# Side-chain swaps in a nanobody against a Bacillales dehydratase

An arginine projecting from a helix was the most distinctive residue of the site on the target, 4a-hydroxytetrahydrobiopterin dehydratase from Bacillales. Nearby lay a hydrophobic patch and a more polar helix bearing two histidines and an asparagine. The binder was a 116-residue nanobody (VHH).

Target sequence: MNTLEQQLQKLDGWERHQEQISKTFGFDAYLTGILFVERLAAFAEAVQHHPQITIDHTNVTIVWTTVDEGKLTDKDIHGAHAADNLYQANGQ

Starting binder: QLQLVESGGGLVQAGGSLRLSCTASGSAVFMGWFRQGPGKEREFVAYILVNGEITYYADSVKGRFTISRDNAKNTLYLQMNSLKSEDTAVYYCAALTIPGEPPFVWGKGTRVTVSS

Co-folded model of the target and the binder:
């Protein structure tokens, strides 16, 4: 693993727009989406790197970027993996 | 309730090595290590995502610390090599819980003292 671009290509379902990556997660119920957000927020606070979170009914959109560097960093890649991992766990 | 019990802390000389363990009483989605040094706020050290065994490290410990997990024993490890005096802290295990419980559960910590 040597470049940010190669790391991005290993992500599934994340879209890049300039220096941001985003993904929309769908849920069967509104409250299931809220529980996902609660878990992701707890992770983000623990590692001190926070995403933009938008909740629209049963769809949750997560946007990662590294604001203080004005670009994508490995923290954003790891945040994307964390969101995907939490989504899979909530489906079980 | 999920419970986390850390062990393996102690006094070690700079340049030395130590391995911390954290045994969980049940399943967790994510597990990690945090630490709080004298007069400092608690800070992230390393985590592992259970699915896919994805690991992430704080910059201050990259290349020196290794996080790993034994799923059969519900045990998280932190191998700490090339220890520095700045690594002196109480090390806490943490985990994300299932819905209906507090989202983060913390262990009571294990003290690591690195002497020069």
């Amino acid at each position: 693993m040597n470049t940010l671009e190669q790391q991005l290509q290993k992500l599934d379902g994340w879209e890049r727009h300039q220096e941001q990556i985003s993904k929309t997660f769908g849920f069967d119920a509104y409250l299931t989406g809220i529980l996902f957000v609660e878990r992701l927020a707890a992770f983000a606070e623990a590692v001190q790197h926070h995403p933009q979170i938008t909740i629209d009914h049963t769809n949750v959109t997560i946007v990662w970027t590294t604001v203080d560097e004005g670009k994508l960093t490995d923290k954003d890649i790891h945040g994307a993996h964390a969101a995907d991992n939490l989504y899979q766990a909530n489906g079980q | 309730q999920l419970q986390l019990v850390e062990s393996g802390g102690g006094l070690v000389q700079a340049g030395g090595s130590l391995r911390l363990s954290c045994t969980a009483s049940g399943s967790a989605v994510f597990m990690g290590w945090f630490r709080q040094g004298p007069g400092k706020e608690r800070e992230f050290v390393a985590y592992i995502l259970v699915n896919g065994e994805i690991t992430y490290y704080a910059d201050s410990v990259k290349g020196r610390f290794t996080i790993s997990r034994d799923n059969a024993k519900n045990t998280l490890y932190l191998q700490m090599n090339s220890l520095k005096s700045e690594d002196t802290a109480v090390y806490y295990c943490a985990a994300l819980t299932i819905p209906g419980e507090p989202p983060f559960v913390w262990g009571k910590g294990t003290r690591v003292t690195v002497s020069s």

Structures were computed, and every effect on binding was judged from a model's rating of the interface rather than measured. In each round a script made one swap in the baseline, the best design up to that point. Residues were numbered sequentially along each chain, not by an antibody scheme.

## The CDR2 turn and target Asn85

In round 1, histidine in place of Asn51, introduced into the binder's second binding loop (CDR2), was a neutral change for predicted binding. Histidine kept the backbone hydrogen bond to target Asn85, rested against that residue and bonded to target Gln88, while binder Val29 lost contact with target Ala89. The swap was not kept.

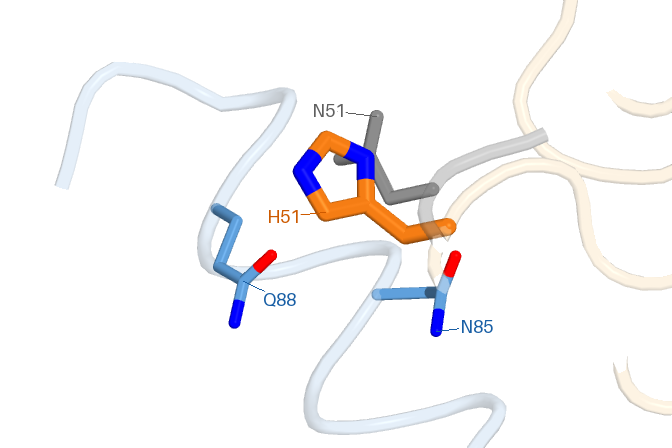
Histidine in place of Asn51 near target Asn85 and Gln88, with the old side chain gray, the new one orange and target residues blue. Throughout, dashed lines are the polar contacts of just the one model drawn; the text counts only contacts that most of the models share.

The round 2 variant, with aspartate in place of Gly52, was predicted to be better able to bind and became the baseline. Glycine had made no steady contact, whereas aspartate hydrogen-bonded to target Asn85, although binder Asn51 lost its backbone bond there. A carboxylate is a good acceptor for an asparagine amide, which probably made the exchange favorable.

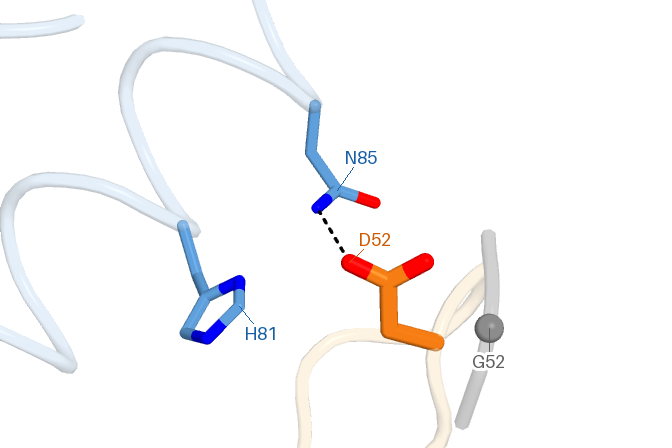
Aspartate in place of Gly52, with target His81 and Asn85.

## The hydrophobic patch and the histidine-bearing helix

Round 3 modified the third binding loop (CDR3) with tryptophan in place of Leu96, and modelled affinity held about steady. Leucine had lain against target Arg39 and Leu86; tryptophan met Ala42, Phe43 and Ala46 instead. Binder Phe30 gained target Ala82 and Leu86, but binder Phe104 lost target Ala42. Packing seemed merely redistributed, and leucine stayed.

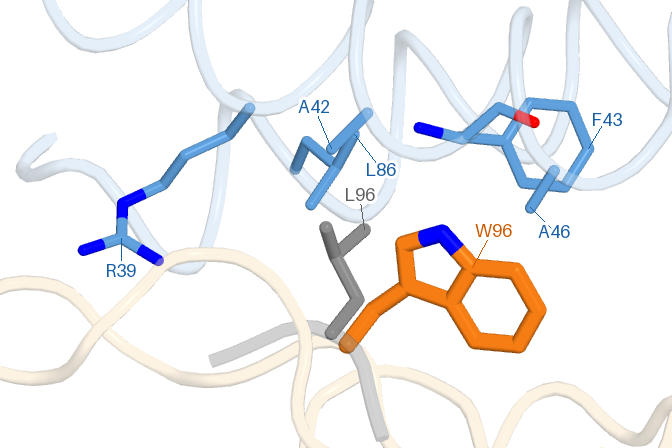
Tryptophan in place of Leu96, with target Arg39, Ala42, Phe43, Ala46 and Leu86.

In round 4, the predicted affinity with leucine in place of Asp52 trailed that of the baseline. Leucine leaned on target His81 and Asn85, but its side chain could not hydrogen-bond to the latter. The two residues are similar in shape, so polarity was the likely difference.

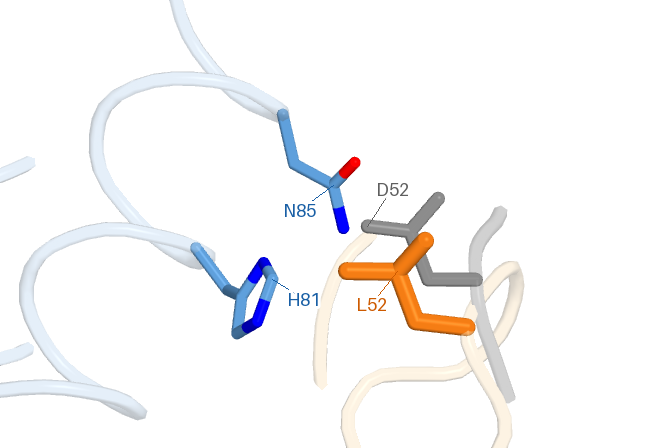
Leucine in place of Asp52, with target His81 and Asn85.

Round 5 tested lysine in place of Tyr47, and the computed verdict was a large loss. The tyrosine, in the framework just before CDR2, had covered target Phe43 and Val47 and hydrogen-bonded to target His78. With lysine, the binder could not be placed reliably. A flexible, charged chain was plausibly a poor substitute for a ring on this hydrophobic surface.

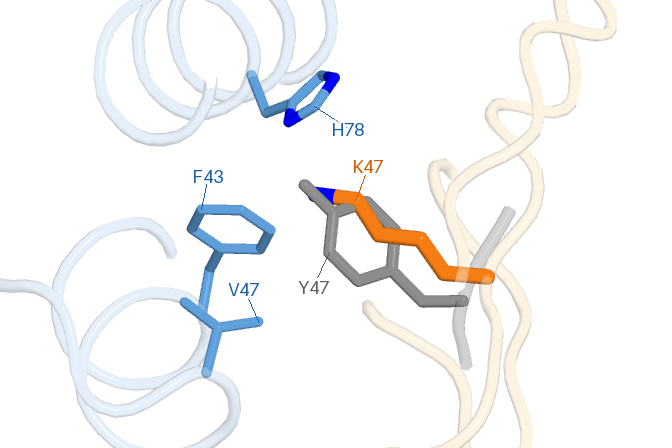
Lysine in place of Tyr47, with target Phe43, Val47 and His78.

Introduced into CDR2 in round 6, tyrosine in place of Ile54 made little difference to predicted binding. It preserved the contact with target His81 and added packing and a hydrogen bond at target His78. Binder Thr97 also gained a hydrogen bond to target Arg39. The contacts did not explain why these additions brought no benefit, and isoleucine remained.

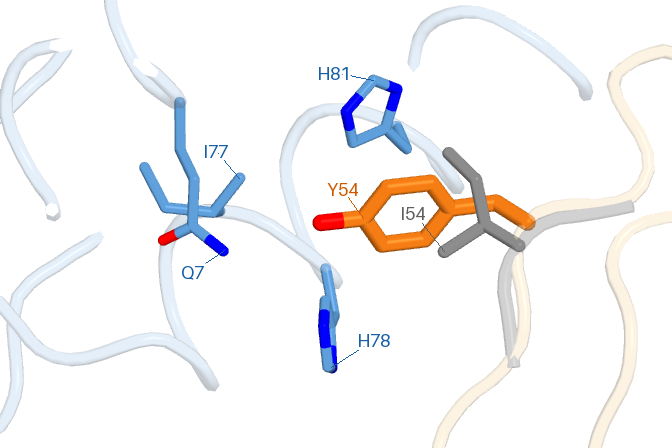
Tyrosine in place of Ile54, with target Gln7, Ile77, His78 and His81.

## Target Arg39 and the polar rim

The round 7 variant, with glutamine in place of Ile98, was expected to bind about as well as the baseline and was set aside. Both residues bonded to target Arg39 through the backbone, which probably explained the tolerance at this CDR3 position. The extra bond from binder Thr97 to the arginine appeared again.

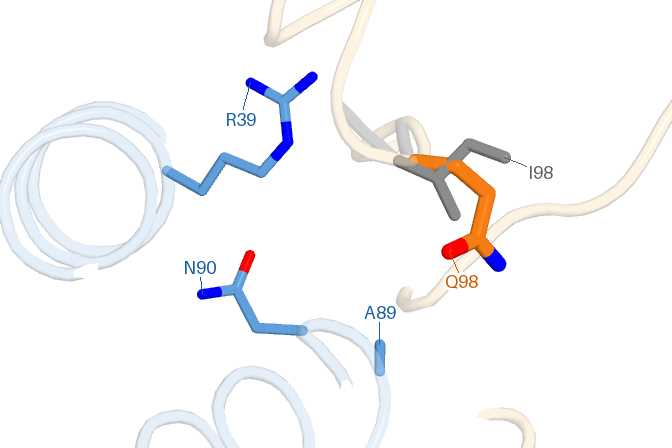
Glutamine in place of Ile98, with target Arg39, Ala89 and Asn90.

In round 8, CDR3 received tryptophan in place of Pro102, and predicted affinity fell. Proline had only grazed target Arg39, and the variant gave no trustworthy arrangement of the complex. The proline may have shaped the loop, or the bulky indole may not have fitted.

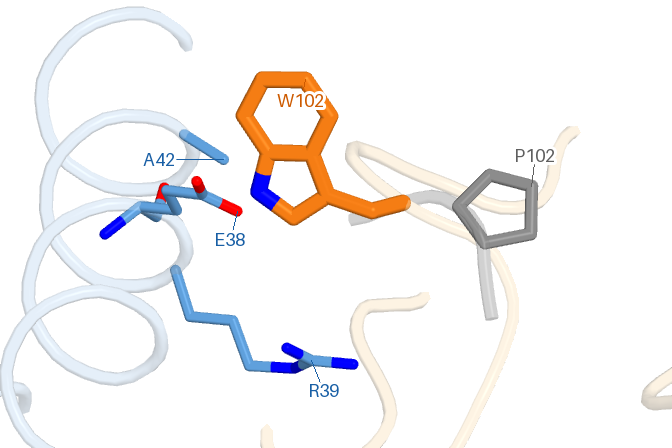
Tryptophan in place of Pro102, with target Glu38, Arg39 and Ala42.

The computed affinity conferred by glutamate in place of Tyr56, in round 9, roughly equalled the baseline's. Just beyond CDR2, the tyrosine's packing against target Lys75 and His78 gave way to a hydrogen bond with His78. Binder Ile54 gained contact with the same histidine, and binder Asp52 and Thr97 gained bonds to target His81 and Arg39, respectively. These may have offset the missing ring, but the swap was not retained.

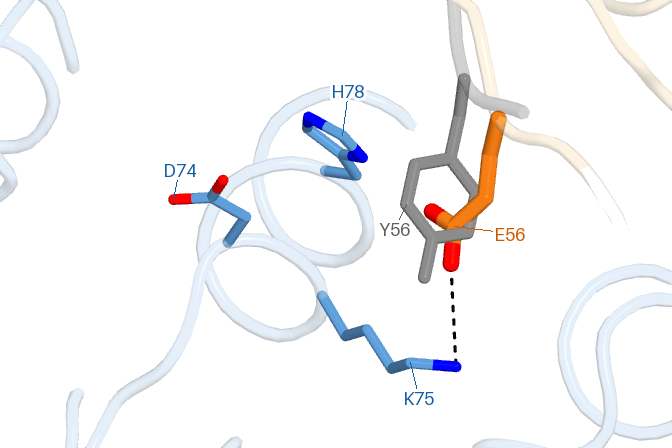
Glutamate in place of Tyr56, with target Asp74, Lys75 and His78.

Round 10 assessed isoleucine in place of Thr97, and the predicted verdict was neutral. Backbone bonds to target Arg39 vanished at binder positions 97, 98 and 101, and binder Pro103 left target Glu38. Meanwhile binder Phe30, Leu49 and Asp52 settled against target Val47, His78 and His81, respectively, perhaps in compensation. Threonine stayed.

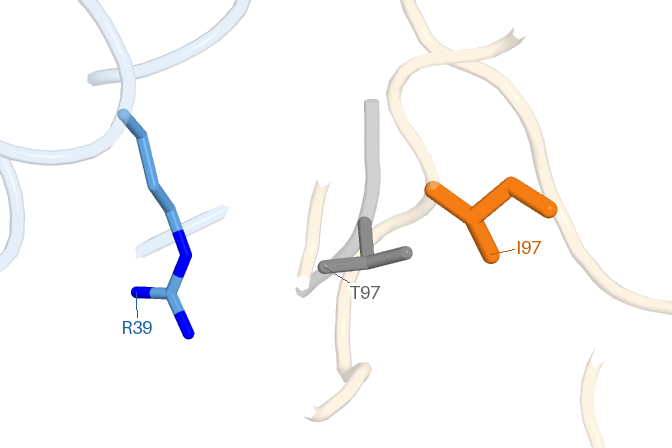
Isoleucine in place of Thr97, with target Arg39.

Introduced in round 11, arginine in place of Asn51 improved predicted binding and joined Asp52 in the baseline. Like the asparagine in the preceding baseline, it hydrogen-bonded to target Gln88. Elsewhere, binder Tyr56 reached target Asp74, and the binder's Thr97 side chain bonded to target Arg39. The benefit may have been indirect, though that Thr97 bond had also accompanied neutral swaps.

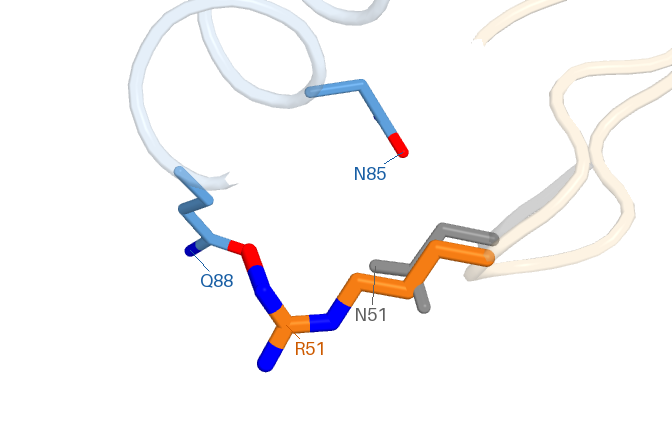
Arginine in place of Asn51, with target Asn85 and Gln88.

The round 12 variant, with glycine in place of Asp52, was predicted to be less able to bind. Restoring the original residue removed the hydrogen bond to target Asn85 and left no steady contact at this position. The aspartate therefore appeared to contribute even with Arg51 beside it.

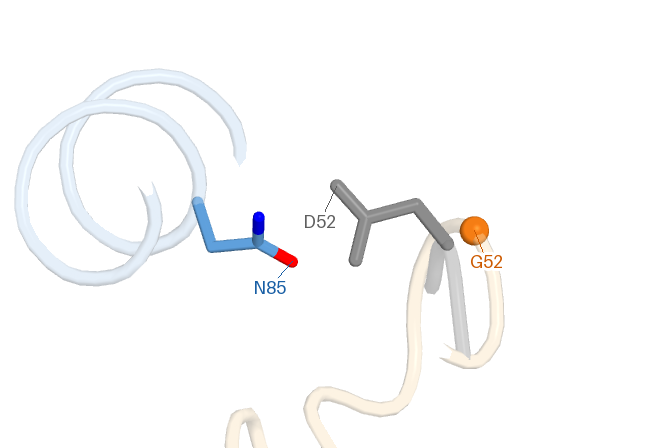
Glycine in place of Asp52, with target Asn85.

## The CDR3 loop

Round 13 altered the binder with alanine in place of Glu101, and modelled affinity dropped. Glutamate had made a backbone bond to target Arg39, which alanine scarcely reached, and binder Thr97 lost its side-chain bond as well. Because alanine has the same backbone atoms, the glutamate side chain probably helped to position the loop or attract the arginine.

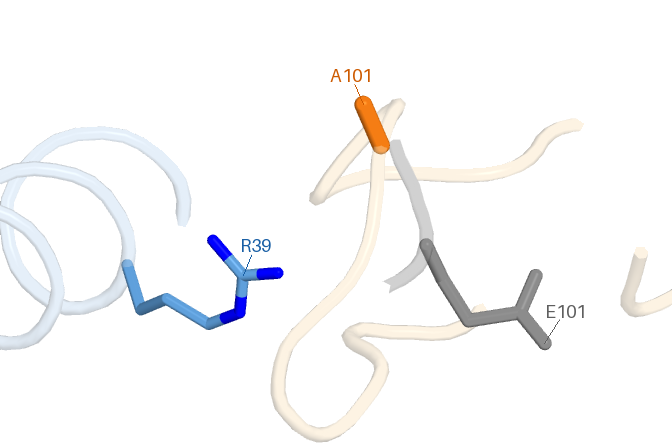
Alanine in place of Glu101, with target Arg39.

In round 14, the affinity predicted for glutamate in place of Gly100 fell short of the baseline's. Neither residue did more than brush target Arg39. Binder Pro99 gained a backbone bond to it, while binder Thr97 lost its side-chain bond. Glycine allows backbone angles that other residues resist, so the swap may have distorted the turn.

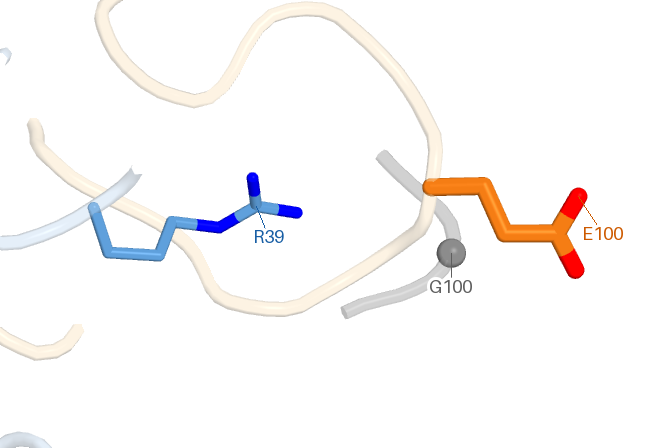
Glutamate in place of Gly100, with target Arg39.

Round 15 examined tryptophan in place of Pro103, and the computed verdict was a loss. Tryptophan lay against target Glu38 and Arg39 as proline had, but the arginine lost its bonds to the binder's Thr97 side chain and Glu101 backbone. Proline's rigidity had presumably helped to align those partners.

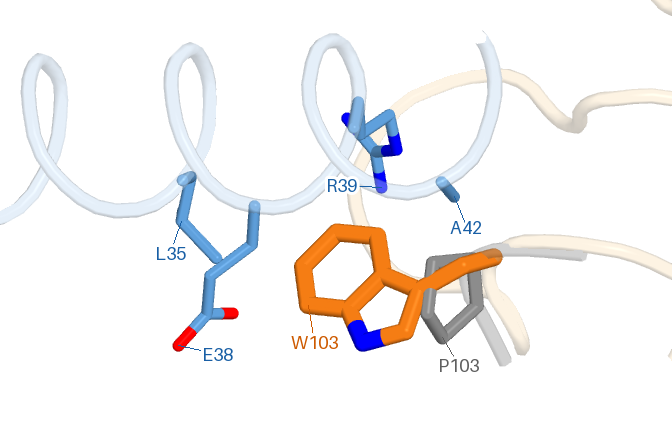
Tryptophan in place of Pro103, with target Leu35, Glu38, Arg39 and Ala42.

Introduced in round 16, valine in place of Thr97 was a setback for predicted binding. With a methyl group where threonine has a hydroxyl, valine kept only the backbone bond to target Arg39. Binder Ile98 and Glu101 lost their backbone bonds to the arginine, although Ile98 now rested on it and Gly100 gained such a bond. Glu101 also approached the like-charged target Glu38. Isoleucine may have been tolerated in round 10 because that baseline had no hydroxyl bond to lose, or because new packing compensated.

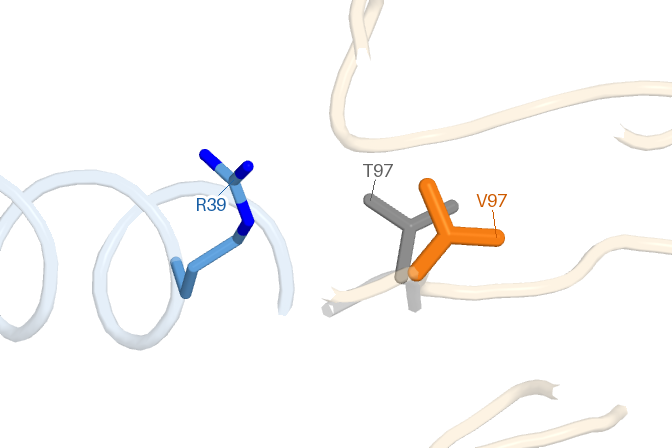
Valine in place of Thr97, with target Arg39.

The round 17 variant, with glutamate in place of Pro99, was expected to be about as able to bind as the baseline. Proline had only skimmed target Arg39, Ala89 and Asn90, and glutamate hardly met Arg39. A backbone bond to the arginine passed from binder Glu101 to Gly100, and Glu101 again neared target Glu38, so that approach alone seemed insufficient to explain round 16. Proline was retained.

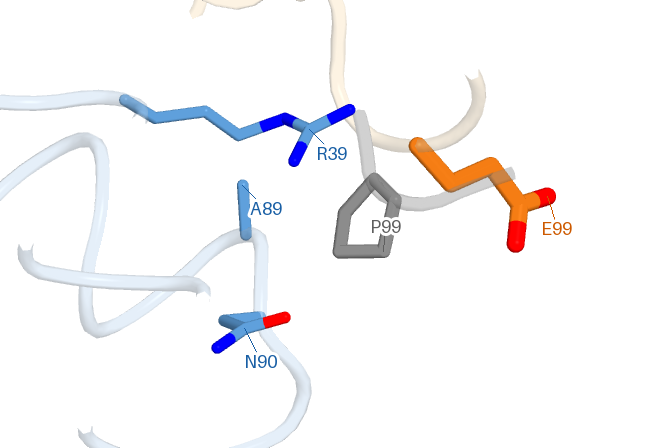
Glutamate in place of Pro99, with target Arg39, Ala89 and Asn90.

## The surface around target Ala82

Round 18 modified the base of CDR2 with valine in place of Leu49, and predicted affinity declined. Leucine had spanned target His81, Ala82 and Asn85, whereas valine reached only Asn85. Binder Phe30 picked up target Ala82, but the binder lost the Asp52 bond to Asn85, the Tyr56 contact with target Asp74 and the Thr97 side-chain bond to target Arg39. The shorter chain probably underfilled the space and unsettled the wider interface.

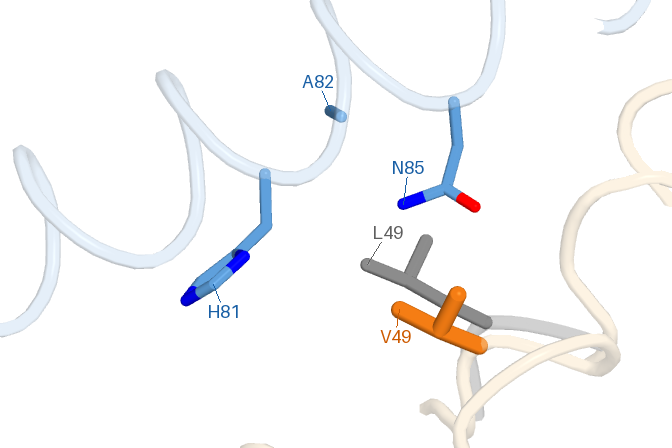
Valine in place of Leu49, with target His81, Ala82 and Asn85.

In round 19, the predicted affinity conferred by tryptophan in place of Leu49 far exceeded that of the baseline, and the swap was kept. On the target, tryptophan gave up His81, retained Ala82 and Asn85, and extended to Phe43 and Leu86. Binder Val29 shifted from target Asn85 and Leu86 to Ala89, and binder Arg51 lost its bond to target Gln88. The progression from valine through leucine to tryptophan suggested that filling the hydrophobic space between the helices outweighed those losses.

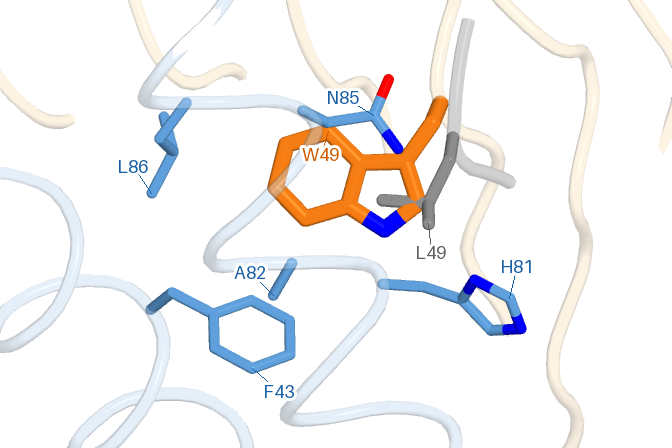
Tryptophan in place of Leu49, with target Phe43, His81, Ala82, Asn85 and Leu86.

## The whole interface

The best design carried tryptophan in place of Leu49, arginine in place of Asn51 and aspartate in place of Gly52. It was predicted to bind far better than the starting nanobody, and its interface was modelled with confidence.

Final binder: QLQLVESGGGLVQAGGSLRLSCTASGSAVFMGWFRQGPGKEREFVAYIWVRDEITYYADSVKGRFTISRDNAKNTLYLQMNSLKSEDTAVYYCAALTIPGEPPFVWGKGTRVTVSS

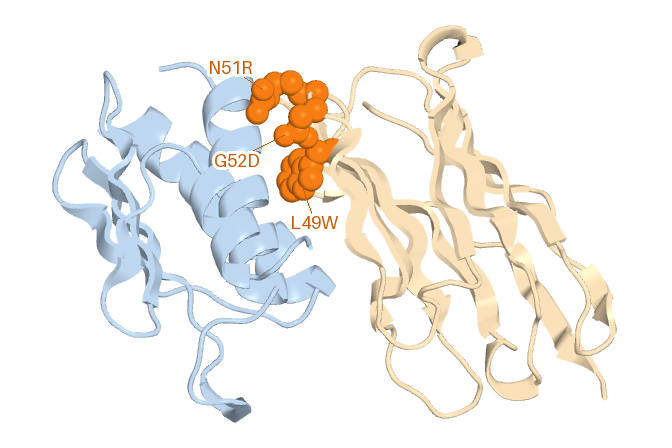
The final complex, with the target pale blue, the binder pale orange and side chains that differ from the start as orange spheres.

The predictions favored an aromatic center, with binder Trp49 bridging target Phe43, Ala82 and Leu86, and binder Tyr47 covering target Phe43 and Val47. Binder Phe30, Phe34, Phe44 and Phe104 also lined this patch but were never varied. At the polar rim, they favored aspartate at binder position 52, as a hydrogen-bond acceptor for target Asn85, and arginine at 51, which in the final model also bonded to Asn85 and lay against target Gln88.

Target Arg39 was held largely by the CDR3 backbone. Here the predictions favored keeping the hydroxyl of binder Thr97, along with Gly100, Glu101, Pro102 and Pro103, probably in part for the loop's shape. Binder positions 54, 56, 96, 98 and 99 each tolerated the one alternative tried, and extra contacts alone did not ensure a gain. The binder changes to avoid, on these predictions, were lysine at 47, a smaller side chain at 49, loss of the acceptor at 52, valine at 97, glutamate at 100, alanine at 101, and tryptophan at 102 or 103.